# Stepwise editing of a minibinder against the phosphohistidine phosphatase SixA

Target, SixA from an Acidobacteriota bacterium: MQLHLLRHGRAEDEGPGASDLARKLTPRGRAEVQQVLERVRRAGAVPSLILSSPYVRAFESAEIAAKILGYAGTIIRTDALLPISAPRRIWDEIRSQQTESQILLAGHQPLLGQLLANLLGALALQVAMRPATLVRIDVDHFGAEPHGVLHWVLPPELAAE

Starting binder, 91 residues: MSAEELKEEFEARFREVLAGIEDEDEREDFRDYRSFVLMAVELFKRLKERGVPPETIRRLQREVLENQRRSFKDVDSDLQELFEKILEKLS

Predicted structure:
């Protein structure tokens, strides 16, 4: 299975009567997510499942990914990707989906960096996943402990042509 | 002070600290810290309202605070103190 970890793009400040949950992507945030996903589209990656945090900025990032990559399924919202969740909750979700060929996860820092550290068996690893950064990890075994192999990290400034 | 009043103090201090950060990447990381804190506050507010035992709430709060310390380095000490005080009111 291929895992794609997407940190949501840059988001606006809260609008009148809005909450942190409802913060939308800025025009720059949208453009950066588009640039990263367009680069991945050229490599031929197509998710079989997209999971998203219910936070608007994460879900909007997942919608951009779905559109650019040609994903026709429903984007599934999961509490496993909430900002205060834990890598084990995400791993349990991944294990329940182990027949999928490619899962894209749209979420937040520091949780996605913590998941990456757990997948690599390097719990002290510090990961600076900038907004709109996309990471590919391959997972071949679905034991109780997270495990995978890092293939690449793509921040938006490296996705620009 | 109530949890809501402490949350208002947290937000005021957050804006003050954010205004002193010029680097856009540091600003976004600092906004993620705020999102973490606000989600934690909302979670414990809901758990308390649902009658979750205080001992269980306090155990979960210790786990969240440990996660905060591990995940967010060089956070303003006044913000950390305010976060802890808010959680204390929600236990």
């Amino acid at each position: 299975m291929q895992l794609h970890l997407l940190r949501h793009g840059r988001a606006e400040d809260e609008g009148p009567g809005a909450s942190d949950l409802a913060r939308k992507l800025t025009p720059r945030g949208r453009a950066e997510v588009q640039q990263v996903l367009e680069r991945v589209r050229r490599a031929g990656a197509v998710p079989s499942l997209i999971l998203s945090s219910p936070y608007v900025r994460a879900f909007e990032s997942a919608e951009i990914a779905a559109k650019i990559l040609g994903y026709a399924g429903t984007i599934i919202r999961t509490d496993a990707l909430l900002p205060i969740s834990a890598p084990r909750r995400i791993w349990d979700e991944i294990r329940s989906q182990q027949t999928e060929s490619q899962i894209l996860l749209a979420g937040h820092q520091p949780l996605l960096g913590q998941l990456l550290a757990n997948l690599l068996g390097a719990l002290a690893l510090q990961v600076a996943m900038r907004p709109a950064t996309l990471v590919r990890i391959d997972v071949d075994h679905f034991g109780a402990e997270p495990h995978g192999v890092l293939h690449w990290v793509l921040p938006p400034e490296l996705a620009a042509e | 002070m109530s949890a809501e009043e402490l949350k208002e103090e947290f937000e005021a201090r957050f804006r003050e600290v954010l205004a002193g950060i010029e680097d856009e990447d540091e600003r976004e990381d600092f906004r993620d810290y705020r999102s973490f804190v606000l989600m934690a506050v909302e979670l414990f507010k809901r758990l308390k309202e649902r009658g979750v035992p205080p001992e269980t709430i306090r155990r979960l709060q210790r786990e969240v605070l440990e996660n905060q310390r591990r995940s967010f380095k060089d956070v303003d000490s006044d913000l950390q103190e305010l976060f802890e005080k808010i959680l204390e009111k929600l236990s």

The site combined a basic patch on the target (R7, R10, R23, R28, R57, R130, alongside H8 and H108), the acidic D13, E14 and D20, and a nonpolar stretch around Y55, P83, I84 and P110. Binder helix 2 supplied most contacts, while helix 3 reached target P110 and Q114.

All structures and binding outcomes here were computed by a predictive model, not measured. Each candidate was compared with the reference, the leading design at that point. Edits always denote binder residues.

## E24Q/A40H

With E24Q/A40H, the candidate was predicted to fall far behind the reference. In helix 2, E24 had formed a salt bridge with target R28 and a backbone hydrogen bond to R10, while A40 grazed target I84. The candidate could not be placed reliably, leaving lost charge and added bulk as unseparated possible causes.

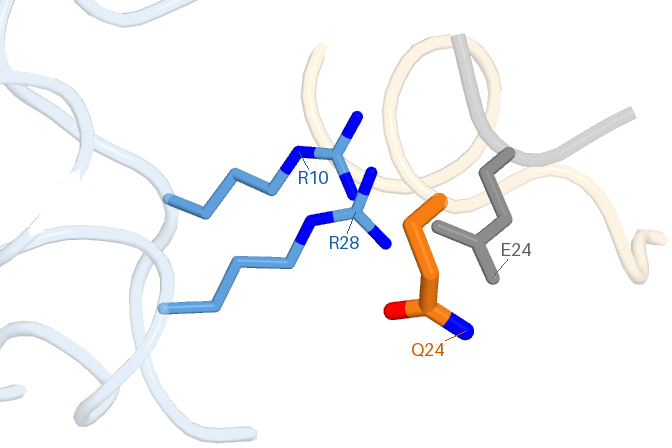
Binder edit E24Q with target R10 and R28; close-ups show old side chains in gray, new ones in orange and target residues in blue. In every panel, a dashed line is a polar contact in that particular model; a bond that most other predictions lack is treated as absent in the text.

## A40I/K73D

Carrying A40I/K73D, the binder was expected to bind much less readily. A40 had only brushed target I84, and the loop residue K73 target Q126. Again no dependable complex emerged. Enlargement at position 40, common to both candidates so far, was a plausible but unproven cause.

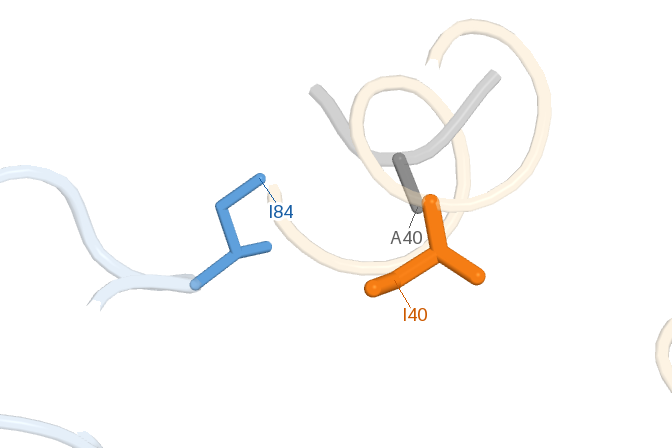
Binder edit A40I with target I84.

## R34H

For predicted binding, R34H was inconsequential and was not retained. Arginine had formed salt bridges with target E14 and D20, whereas histidine merely skimmed E14. Binder R27 and R31 gained bridges to target D13 and E14, respectively, which may have compensated.

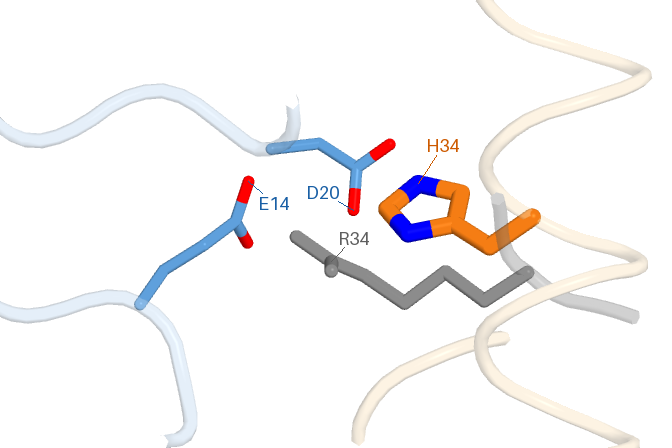
Binder edit R34H with target E14 and D20.

## E24D/K48R

Per the model, E24D/K48R probably did not alter affinity, and the reference stood. The shorter acid preserved the bridge to target R28 and the backbone hydrogen bond to R10. Position 48, further along helix 2, made no lasting target contact with either side chain.

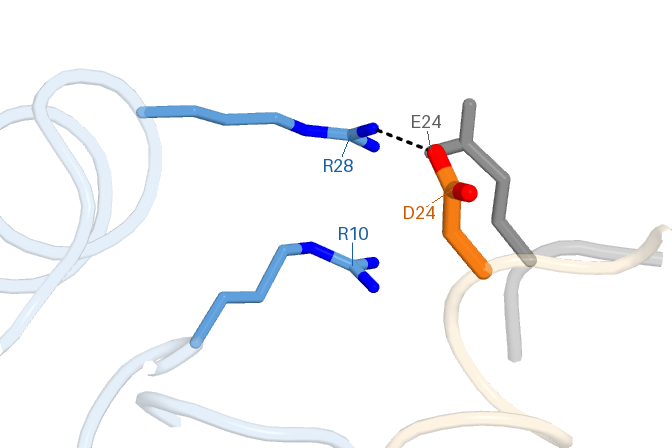
Binder edit E24D with target R10 and R28.

## M39A

When M39A was introduced, predicted binding improved, and this candidate became the reference. Methionine had rested against target Y55, L82 and I84; alanine touched only I84. Lost contacts do not themselves explain a gain, but a smaller side chain may have let helix 2 settle more comfortably.

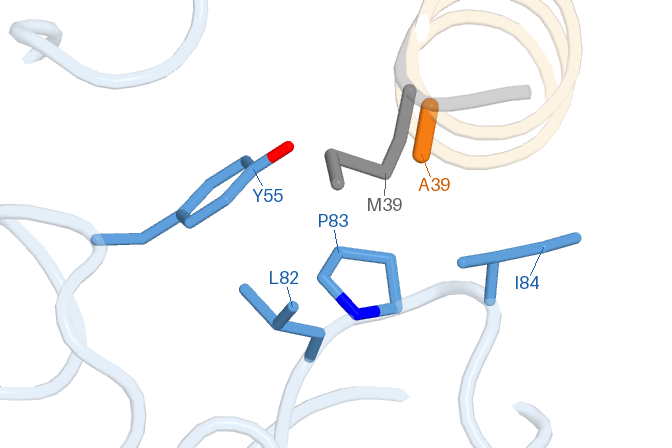
Binder edit M39A with target Y55, L82, P83 and I84.

## S35R/F36I/A40Y/L43V

With S35R/F36I/A40Y/L43V, the reference remained by far the better predicted binder. S35 had hydrogen-bonded to target D20 and R57. Arginine instead bridged to target D13, E14 and D20, but pressed against the similarly charged R23. Binder position 36 shifted from target I84 to P110, Y40 leaned on I84, and V43 nearly lost it. The new salt bridges evidently did not offset this rearrangement, for which no single edit could be blamed.

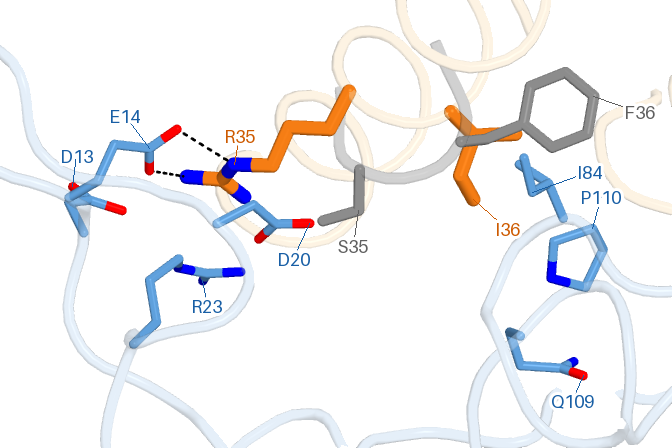
Binder edits S35R and F36I with target D13, E14, D20, R23, I84 and P110.

## D32N

Bearing D32N, the binder was predicted to bind less readily. Aspartate had formed a salt bridge with target R7; the neutral asparagine hydrogen-bonded to the backbone of target Q109 instead. Since the two are nearly equal in size, this lone edit suggested that the basic pocket favored a negative charge.

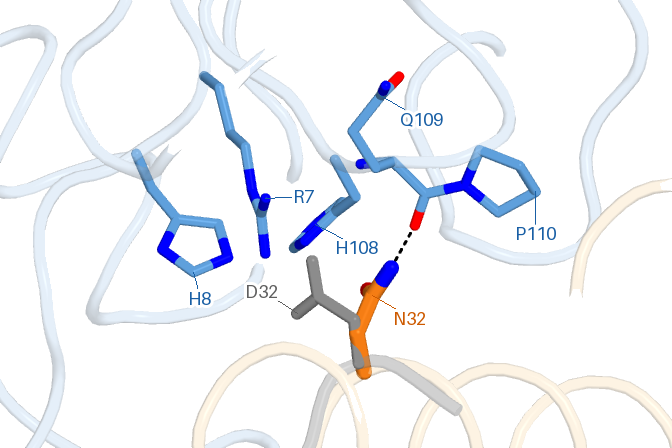
Binder edit D32N with target R7, H8, H108 and Q109.

## D25Y/S35R

For modelled binding, D25Y/S35R was severely harmful. The edits removed the acid that bridged target R10 and R130 and the serine that bonded to target D20 and R57. No trustworthy arrangement was obtained, and either loss could have been responsible.

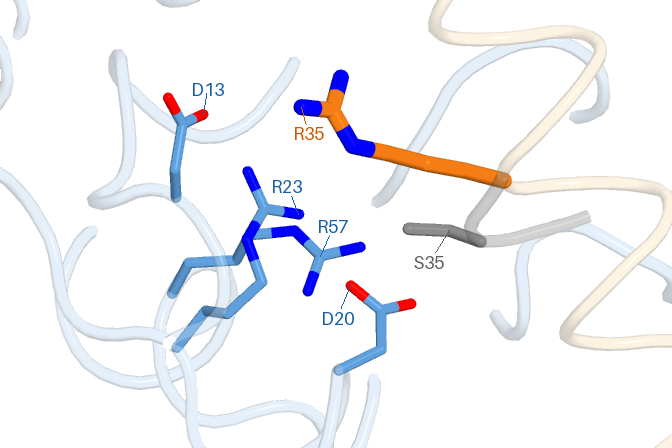
Binder edit S35R with target D13, D20, R23 and R57.

## R31N/D32Y

According to the model, R31N/D32Y probably lowered affinity sharply. N31 stayed against target R23 but lacked arginine's bridge to D13. Y32 exchanged the bridge to target R7 for a backbone hydrogen bond to P83 and contact with P83, H108, Q109 and P110, while binder N67 lost its bond to target Q114. Filling the pocket apparently did not replace charge, although R31N may have contributed.

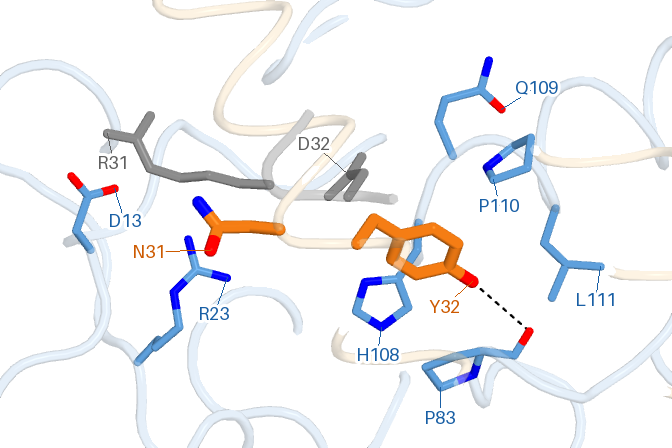
Binder edits R31N and D32Y with target D13, R23, P83, H108, Q109 and P110.

## A40G/L60K

Introducing A40G/L60K strengthened predicted binding, and both edits were carried forward. Glycine, like alanine, only grazed target I84, and position 60 in helix 3 remained out of contact. Binder S35 gained a contact with target P83, perhaps reflecting a closer approach of helix 2, but the contacts did not establish which edit helped.

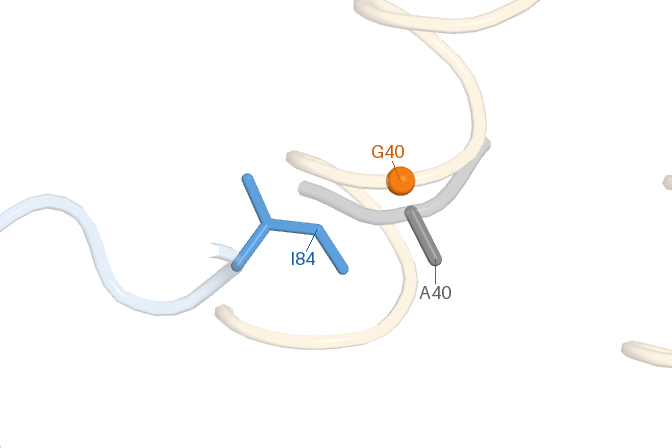
Binder edit A40G with target I84.

## F72L

With F72L, the candidate matched the reference in predicted binding and was not adopted. Both side chains lay against target P110 from the loop after helix 3, suggesting that an aromatic ring was unnecessary. The hydrogen bond between binder N67 and target Q114 disappeared without evident cost.

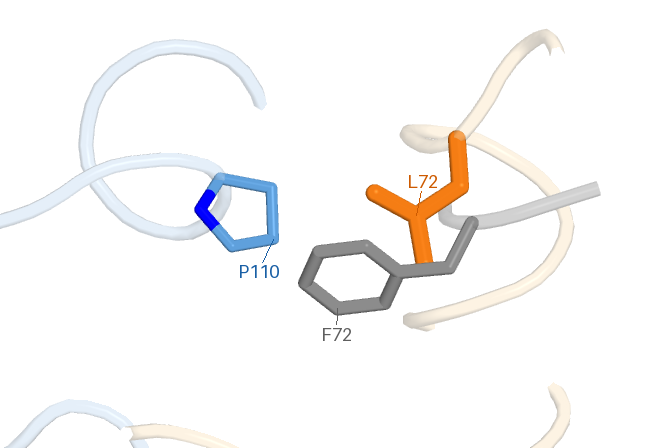
Binder edit F72L with target P110.

## R31L/L38E

Given R31L/L38E, the binder was expected to bind as before, so the reference was kept. Leucine lay against target D13 and R23, giving up arginine's bridge to the former but also its unfavorable proximity to the latter. E38 brought negative charge near target D20, which L38 had lightly touched. These effects may have been small or may have cancelled.

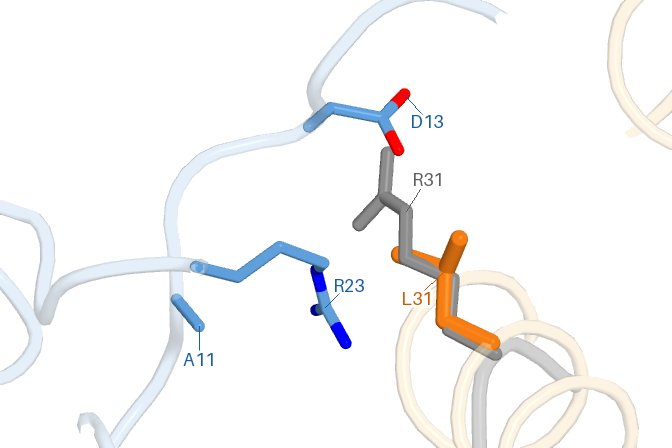
Binder edit R31L with target A11, D13 and R23.

## E24D/R31L/D32E/E66A

For predicted binding, E24D/R31L/D32E/E66A was beneficial, and all four edits entered the reference. D24 restored the bonds to target R10 and R28, which E24 had by then largely relinquished. L31 again replaced arginine against target D13 and R23. Like aspartate, E32 engaged target H8 and R57, but it traded the R7 bridge for a hydrogen bond and close contact with H108. Position 66 made no persistent contact.

E24D and R31L had each appeared in neutral candidates, making the longer acid at 32 an attractive explanation, though it was never tested alone.

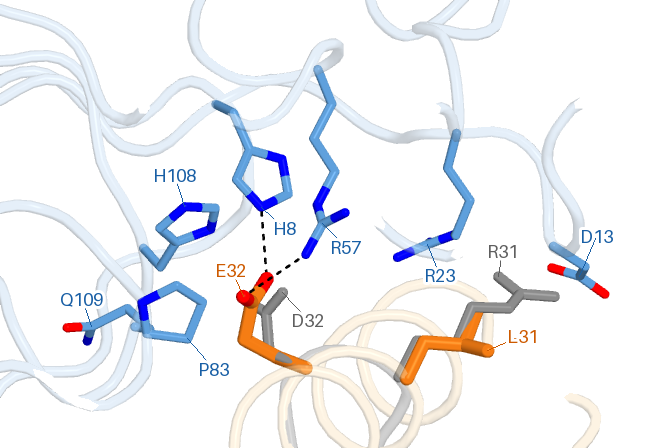
Binder edits D32E and R31L with target H8, D13, R23, R57 and H108.

## E8A

The model indicated that E8A probably left affinity unaltered, and it was not kept. This helix 1 position lay away from the interface with either side chain.

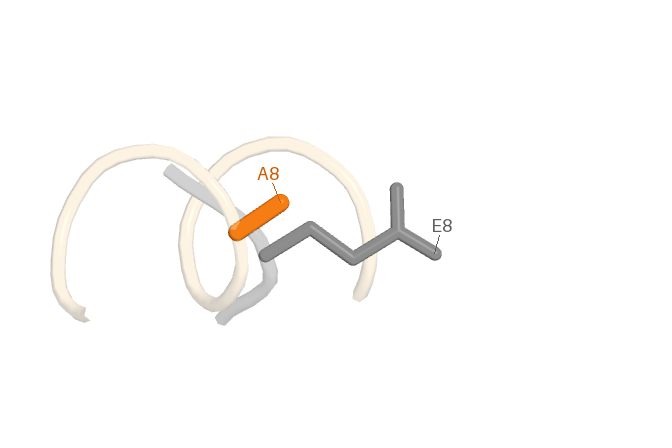
Binder edit E8A, with no target residue near enough to be drawn.

## S35D/G40I

When S35D/G40I was introduced, predicted binding weakened greatly. Aspartate bridged to target R23 and R57 but sat against the negatively charged D20, formerly a hydrogen-bond partner of serine. I40 pressed on target I84, while binder V64 lost that contact and binder E32 switched from target R57 to R7. Repulsion, crowding or both may have displaced the binder.

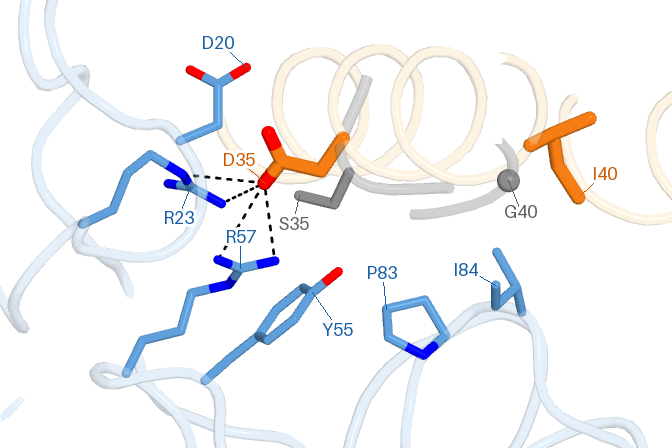
Binder edits S35D and G40I with target D20, R23, R57 and I84.

## Final design

The best design combined E24D/R31L/D32E/M39A/A40G/L60K/E66A. It had a confidently modelled interface and was predicted to bind far better than the starting binder.

Final sequence: MSAEELKEEFEARFREVLAGIEDDDEREDFLEYRSFVLAGVELFKRLKERGVPPETIRRKQREVLANQRRSFKDVDSDLQELFEKILEKLS

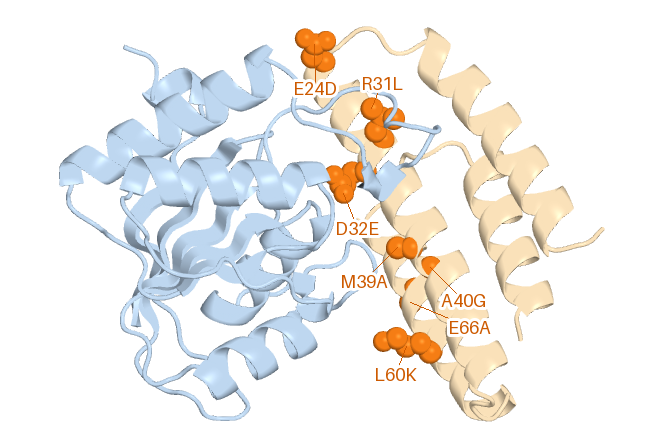
The final complex, with the target in pale blue, the binder in pale orange and side chains differing from the start as orange spheres.

## What the predictions favored

The predictions favored an acidic face on binder helix 2: D24 against target R28, D25 against R10 and R130, E28 against R23, D29 against R7, and E32 against R57, H8 and H108. Evidence for needing the charge was most direct at position 32, where both neutral replacements appeared in poorer candidates.

Small side chains were favored further along the helix: serine at 35, whose hydroxyl could serve both target D20 and R57, alanine at 39 and glycine at 40. Binder F36, A39 and V64 covered target I84, while S71 and F72 met P110, and N67 and S71 bonded to Q114. Leucine was tolerated at 31 and 72, and histidine at 34.

The predictions argued against removing the charge at 32, placing either charge at 35, or exceeding alanine in size at 40, although changes at 35 and 40 were always accompanied by other edits.